# Substitutions in a minibinder against a DUF4307 domain-containing protein

The target is a DUF4307 domain-containing protein from Actinomycetes.

Target sequence: MSTMAQRGAVTWRLILATASAIGVVSVTAWYFFGQSEPTPWNKPARVDGAVVQLTYTGSECRDGARADVDEDPKRVTITVRETVRAMSCSDVGVSYDIHVRLDAPLGDRELVDGACQMPKYAHYIVCGQNKTTVEPISR

Starting binder sequence: QPPPEPYASRKKNGTPQLFVRRGKRVVRRGLASEEEYNDLKSKGQSDDNLPPDVRQFAEKFRYAD

The predicted pose of the binder on its target:
Amino acid sequence: MSTMAQRGAVTWRLILATASAIGVVSVTAWYFFGQSEPTPWNKPARVDGAVVQLTYTGSECRDGARADVDEDPKRVTITVRETVRAMSCSDVGVSYDIHVRLDAPLGDRELVDGACQMPKYAHYIVCGQNKTTVEPISR
Amino acid sequence: QPPPEPYASRKKNGTPQLFVRRGKRVVRRGLASEEEYNDLKSKGQSDDNLPPDVRQFAEKFRYAD
Repeated sequence: MSTMAQRGAVTWRLILATASAIGVVSVTAWYFFGQSEPTPWNKPARVDGAVVQLTYTGSECRDGARADVDEDPKRVTITVRETVRAMSCSDVGVSYDIHVRLDAPLGDRELVDGACQMPKYAHYIVCGQNKTTVEPISR
Repeated sequence: QPPPEPYASRKKNGTPQLFVRRGKRVVRRGLASEEEYNDLKSKGQSDDNLPPDVRQFAEKFRYAD
């Protein structure tokens, strides 16, 4: 057997072992971090200066939620992400409140639902016009 | 315990579905008859007049995502 044939077999085994390890790490990471799902939030949002109050309808089996905020000079994009650890809570929705503090008051900037920019949700009625109506928080 | 508020909403294919709202909870009850849909529509409890939380939940069953 040539030395090249032996090196090829060892290299192939290392490639397979590395690919398997990457696969296990990826599945593990997906299990712990990849279970969040973006979800549209209800309109209108309620805003007082730099504080945005949102509601969204999520799972009864929600483990948690967060709001990812991207602030630009003309636009604030808020994406609500929900984590659900149970697989069989599909027939009950619960209205949840999320409070978001911006780095600066909303002002004249457009408030956008980041989930509505995804193809999965772009056709949803709640995402119509892609522009979000805001209401001031009652004083 | 909050009172039940029934609502009806059509799927994309036109099939009516029944939802019941109790406070912050919305429960999908399954398919509705056309008679049930029309009754709720006459009461302002259908697609044109859904509260935001009911609309968002119904939308999850409207599309095959």

All structures and binding outcomes described here are computed predictions, not laboratory measurements.

## 1. Tyr63 to Val

What happens when Tyr63, in a loop of the starting binder, becomes Val?

Prediction: Computed binding stays about the same. Tyr63 rests against the target's His123, whereas the smaller Val finds no steady partner, and the binder's Arg28 loses its backbone hydrogen bond with target Asp91. Neither contact appears decisive here, and the starting design remains the current lead.

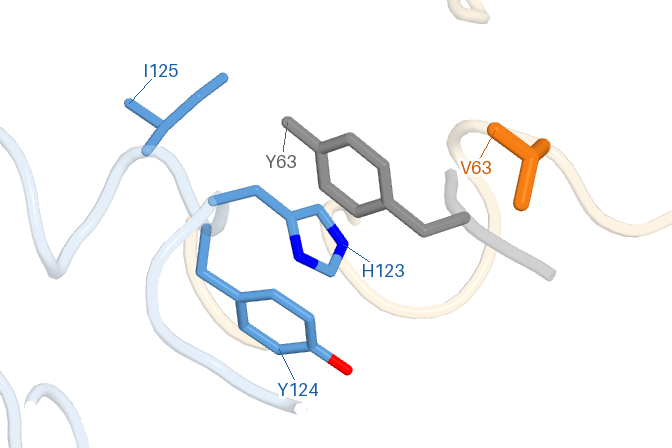
Binder Tyr63 (gray) to Val (orange), with target His123, Tyr124 and Ile125 in blue. These views use one predicted model apiece and draw its polar contacts as dashes; the text counts only contacts that most of the models share.

## 2. Arg62 to Glu

Does reversing the charge of the binder's neighboring Arg62 with Glu matter?

Prediction: The candidate comes out level with the current lead. Arg62 lies against target Ile125, while Glu keeps no lasting contact, suggesting that this loop interaction contributes little.

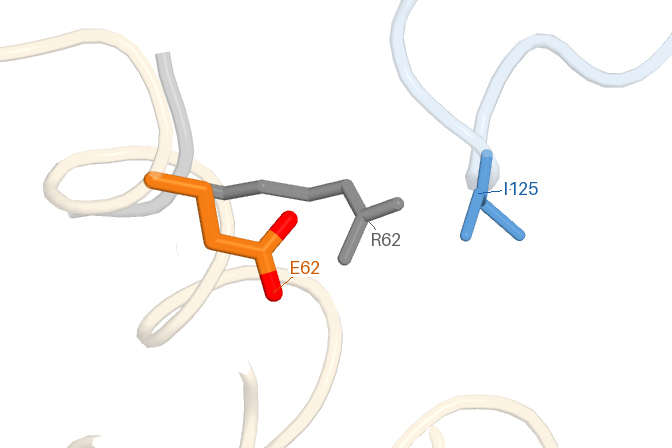
Arg62 to Glu, with target Ile125.

## 3. Lys60 to Gln

How does Gln fare in place of Lys60, in the binder's second helix?

Prediction: Predicted binding is essentially unchanged. Lys60 donates a hydrogen bond to the backbone of target Thr57, but Gln only grazes Thr57 and Tyr124. Both the bond and the positive charge seem dispensable.

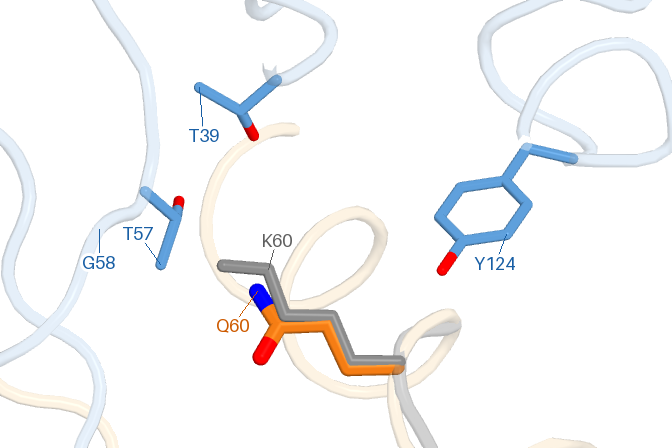
Lys60 to Gln, with target Thr39, Thr57, Gly58 and Tyr124.

## 4. Gln56 to Val

What if Gln56, in the same helix, becomes Val?

Prediction: Computed binding goes down. Gln56 sits against target Thr57 and hydrogen-bonds to the backbones of Pro40 and Thr57. With Val, the binder cannot be placed reliably. Val branches close to the backbone, which may strain the helix or crowd this spot.

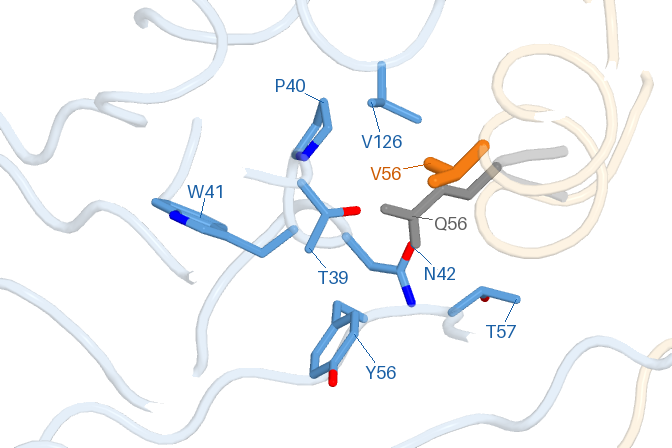
Gln56 to Val, with target residues including Pro40 and Thr57.

## 5. Arg62 to Gln

What does a neutral Gln do at the binder's loop position 62?

Prediction: Computed binding hardly moves. Arg's contact with target Ile125 gives way to a hydrogen bond from Gln to target His123, while the binder's Tyr63 stops leaning on that histidine. The changes may offset one another.

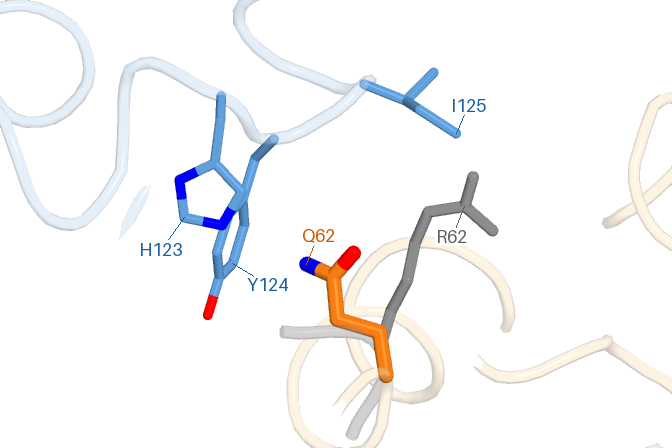
Arg62 to Gln, with target His123, Tyr124 and Ile125.

## 6. Asp53 to Ala

What follows from trimming Asp53, early in the binder's second helix, to Ala?

Prediction: The substitution is predicted to diminish binding. Asp53 hydrogen-bonds to target Thr57 through its own backbone, which Ala could also do, yet the candidate has no dependable binding position. The contacts do not explain this, though Asp may help stabilize the start of the helix.

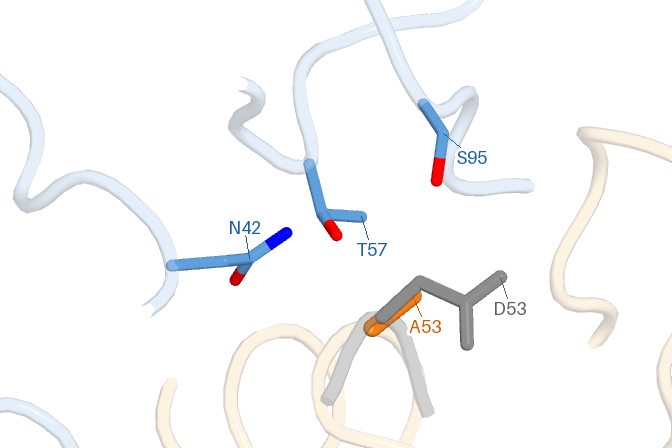
Asp53 to Ala, with target Asn42, Thr57 and Ser95.

## 7. Glu59 to Gly

How does the binder respond when Gly replaces its helical Glu59?

Prediction: Predicted binding is weaker. Glu59 nestles against target Tyr124 and Ile125 and accepts a hydrogen bond from the Ile125 backbone. With Gly, the arrangement of the complex becomes uncertain, plausibly because Gly removes that side chain and also loosens the helix.

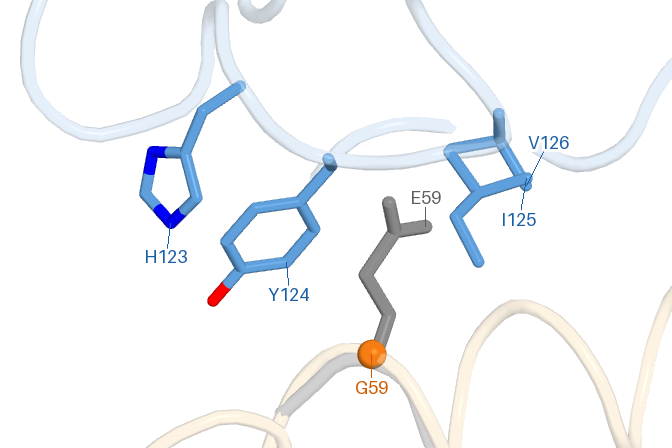
Glu59 to Gly, with target His123 through Val126.

## 8. Val26 to Ser

What is the effect of Ser at Val26, in the binder's third strand?

Prediction: Computed binding goes down sharply. Val26 pairs backbone to backbone with target Gly93, and no convincing complex emerges with Ser. Val favors an extended strand more than Ser does, so it probably holds the backbone in shape for pairing.

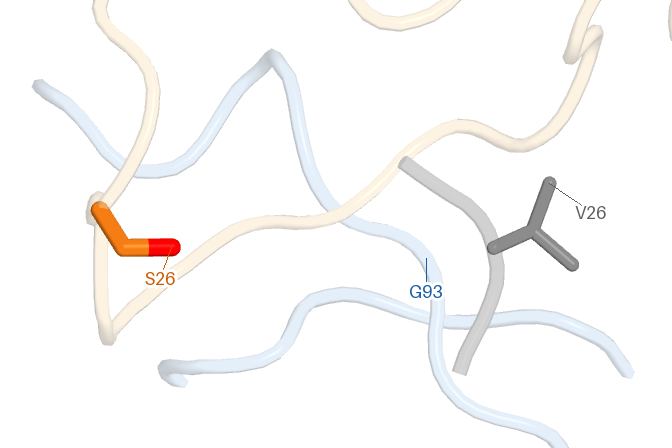
Val26 to Ser, laid onto the earlier design's pose, with target Gly93.

## 9. Glu59 to Asp

What comes of shortening the binder's Glu59 to Asp?

Prediction: This candidate comes out ahead and becomes the current lead. Asp still fits against target Tyr124 and Ile125, but now hydrogen-bonds to the backbones of both Ile125 and Val126. The shorter acid seems better placed to accept bonds from backbone NH groups at the start of this target helix. The binder's Gln56 also gains contact with target Tyr56.

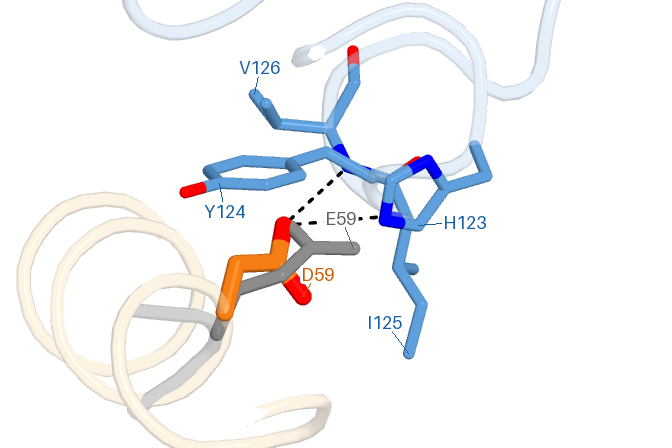
Glu59 to Asp, with target His123 through Val126.

## 10. Arg25 to Asn

With Asp59 carried forward, what if the binder's strand residue Arg25 becomes Asn?

Prediction: The candidate falls behind in the prediction. A salt bridge to target Glu60 is exchanged for contacts with Val92 and Val94. The binder's Lys24 also loses its backbone bond with target Ser95 and its salt bridge with Asp97, so Asn, a poor strand former, may be disturbing the pairing.

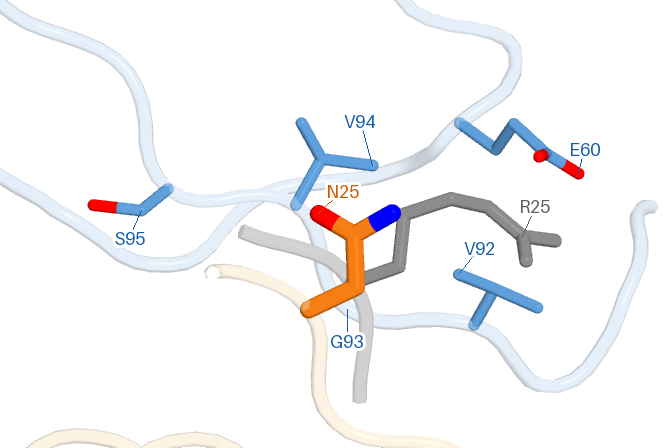
Arg25 to Asn, with target Glu60 and Val92 through Ser95.

## 11. Gln56 to Ala

How does Ala perform in place of the binder's helical Gln56?

Prediction: Predicted binding is stronger, and Ala56 joins Asp59 in the current lead. Gln hydrogen-bonds to target Thr39, Pro40 and Thr57 and presses on Tyr56 and Thr57, whereas Ala merely brushes Asn42 and Thr57. Contacts alone do not explain the gain. A small, helix-favoring residue may seat the helix better, which suggests that Val's earlier setback reflects its shape more than the lost bonds.

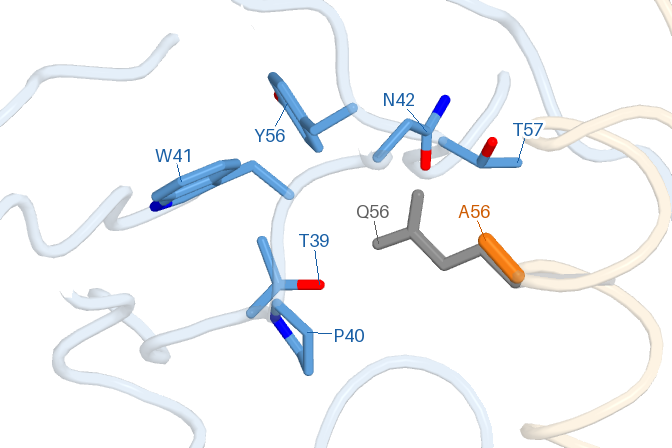
Gln56 to Ala, with target residues including Thr39, Pro40, Asn42 and Thr57.

## 12. Lys60 to Arg

Does exchanging the binder's helical Lys60 for Arg make a difference?

Prediction: Computed binding holds steady, and Lys stays. In the current lead, Lys60 only skims target Thr39, Thr57 and Tyr124. The longer Arg hydrogen-bonds to the Thr57 backbone, a bond that again seems to count for little.

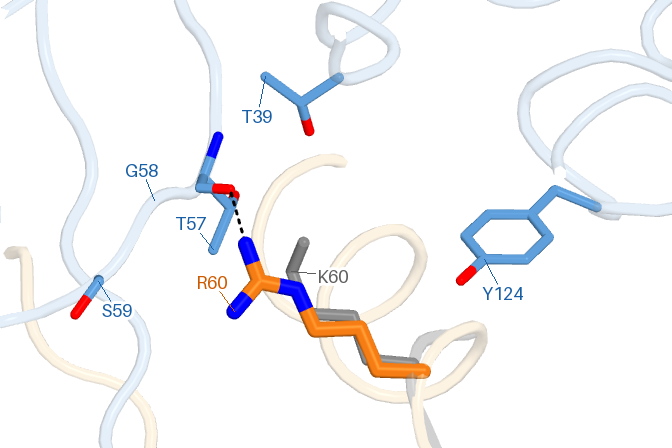
Lys60 to Arg, with target residues including Thr39, Thr57 and Tyr124.

## 13. Arg62 to Trp

What about a bulky Trp in place of the binder's loop residue Arg62?

Prediction: The result is roughly a tie, so Arg remains. Contact shifts from target Ile125 to His123. Meanwhile, binder Tyr63 loses its bond to the His123 backbone and its contact with Tyr124, and binder Arg28 loses its salt bridge with target Asp91. Any benefit from the ring may be cancelled out.

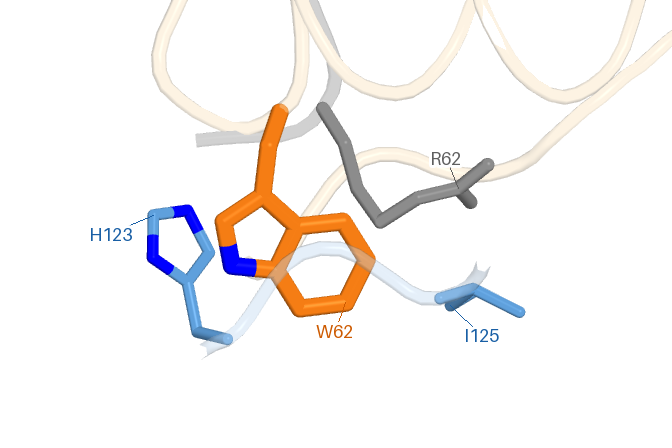
Arg62 to Trp, with target His123 and Ile125.

## 14. Arg55 to Leu

What happens when Leu replaces Arg55 in the binder's second helix?

Prediction: The substitution is predicted to boost binding and enters the current lead. Arg touches target Ile125, while Leu covers both Ile125 and Val126, a nonpolar patch that probably suits an uncharged, hydrophobic partner. Elsewhere, binder Lys60 gains a hydrogen bond to target Thr39, while binder Pro52 and Phe61 ease away from target Asn42 and Asp91, respectively.

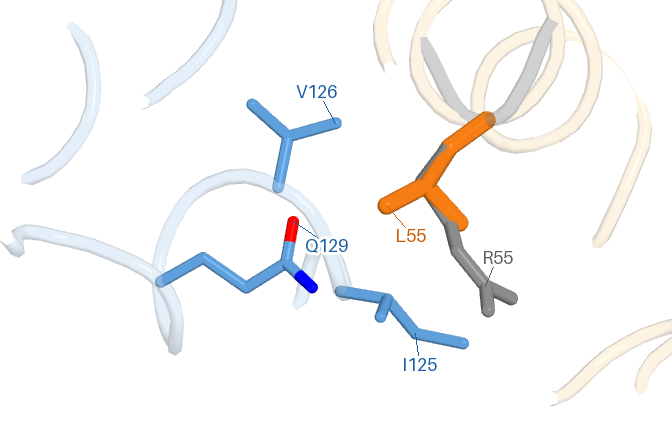
Arg55 to Leu, with target Ile125, Val126 and Gln129.

## 15. Pro52 to Arg

How does Arg fare in place of Pro52, earlier in that helix?

Prediction: Computed binding goes down. Pro only lightly meets target Asn42 and Lys43. Arg lies along target Lys43 and Pro44 and bonds to the Lys43 backbone, but also approaches the positive Arg46. Repulsion, or the loss of proline's rigidity, may outweigh the added contacts.

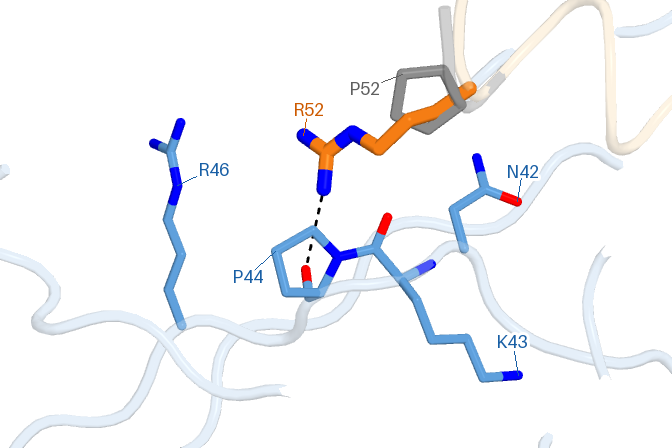
Pro52 to Arg, with target Asn42, Lys43, Pro44 and Arg46.

## 16. Asp59 to Arg

What if the binder's Asp59 becomes Arg?

Prediction: Predicted binding is far weaker. Asp bonds to the backbones of target Ile125 and Val126, whereas the Arg candidate has no trustworthy placement. Long and positive, the Arg side chain cannot accept those hydrogen bonds, which likely removes an anchor.

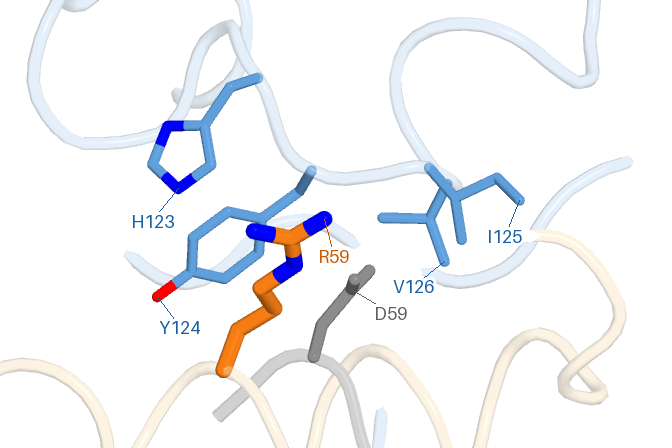
Asp59 to Arg, with target His123 through Val126.

## 17. Arg25 to Glu

What does a charge reversal from Arg25 to Glu do in the binder's strand?

Prediction: Computed binding is about the same, and Arg is retained. Glu gives up the salt bridge and sits near the like-charged target Glu60, while touching Val92. Binder Pro52 also regains contact with target Asn42. The bridge thus appears optional, and its loss alone is unlikely to explain the Asn result.

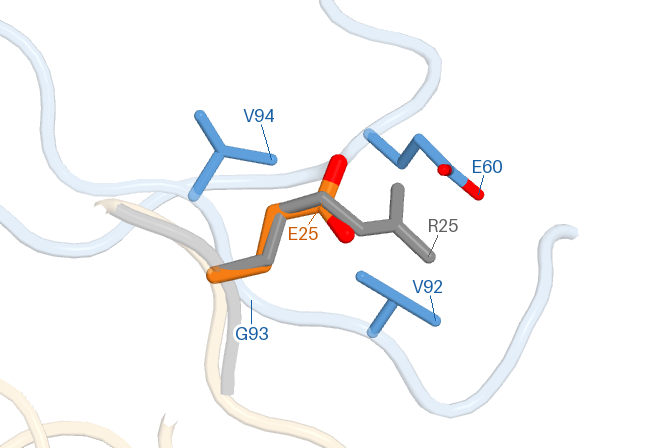
Arg25 to Glu, with target Glu60, Val92, Gly93 and Val94.

## 18. Tyr63 to Trp

Does enlarging the binder's loop residue Tyr63 to Trp change anything?

Prediction: The candidate draws level and is not adopted. Trp preserves the contacts with target His123 and Tyr124 but lacks Tyr's hydrogen bond to the His123 backbone, apparently at little cost.

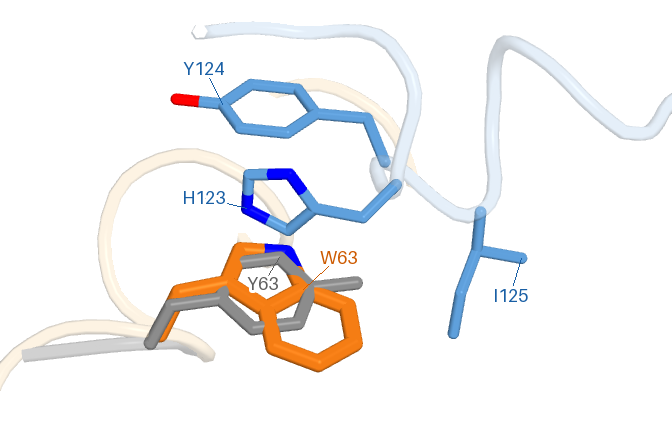
Tyr63 to Trp, with target His123, Tyr124 and Ile125.

## What does this target want from a binder?

The best design combines Arg55 to Leu, Gln56 to Ala and Glu59 to Asp. Its predicted binding is far stronger than the starting design's, and its interface is modelled with confidence.

Final binder sequence: QPPPEPYASRKKNGTPQLFVRRGKRVVRRGLASEEEYNDLKSKGQSDDNLPPDVLAFADKFRYAD

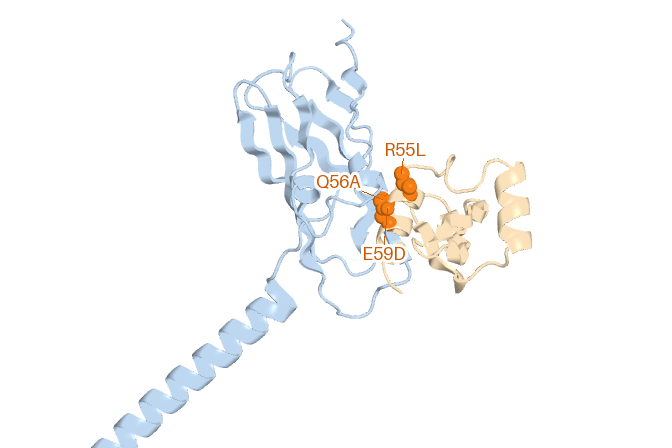
The final complex, with the target pale blue, the binder pale orange and the substituted side chains as orange spheres.

The predictions favor a binder that grips with both a strand and a helix. Along the strand and adjoining loop, binder Lys24, Val26 and Arg28 pair their backbones with target Ser95, Gly93 and Asp91. The positive Lys24 and Arg28 also meet target Asp97 and Asp91, and binder Val27 rests on target Val92. A strand-forming side chain appears especially important at position 26.

In the helix, the predictions favor hydrophobic Leu55 against target Ile125 and Val126, a small Ala56, and the short acid Asp59 bonding to the target backbone. Binder Pro52 and Asp53 are worth keeping. Binder Phe57, though never varied, lies across target Thr57 and Asp91 through Gly93. Binder positions 60, 62 and 63 tolerate every substitution tried.

The predictions disfavor Asn25 or Ser26 in the binder's strand, and Arg52, Ala53, Val56, Gly59 or Arg59 in its helix. Overall, they seem to reward side chains that suit both the local backbone and the facing target surface more than those that simply add contacts.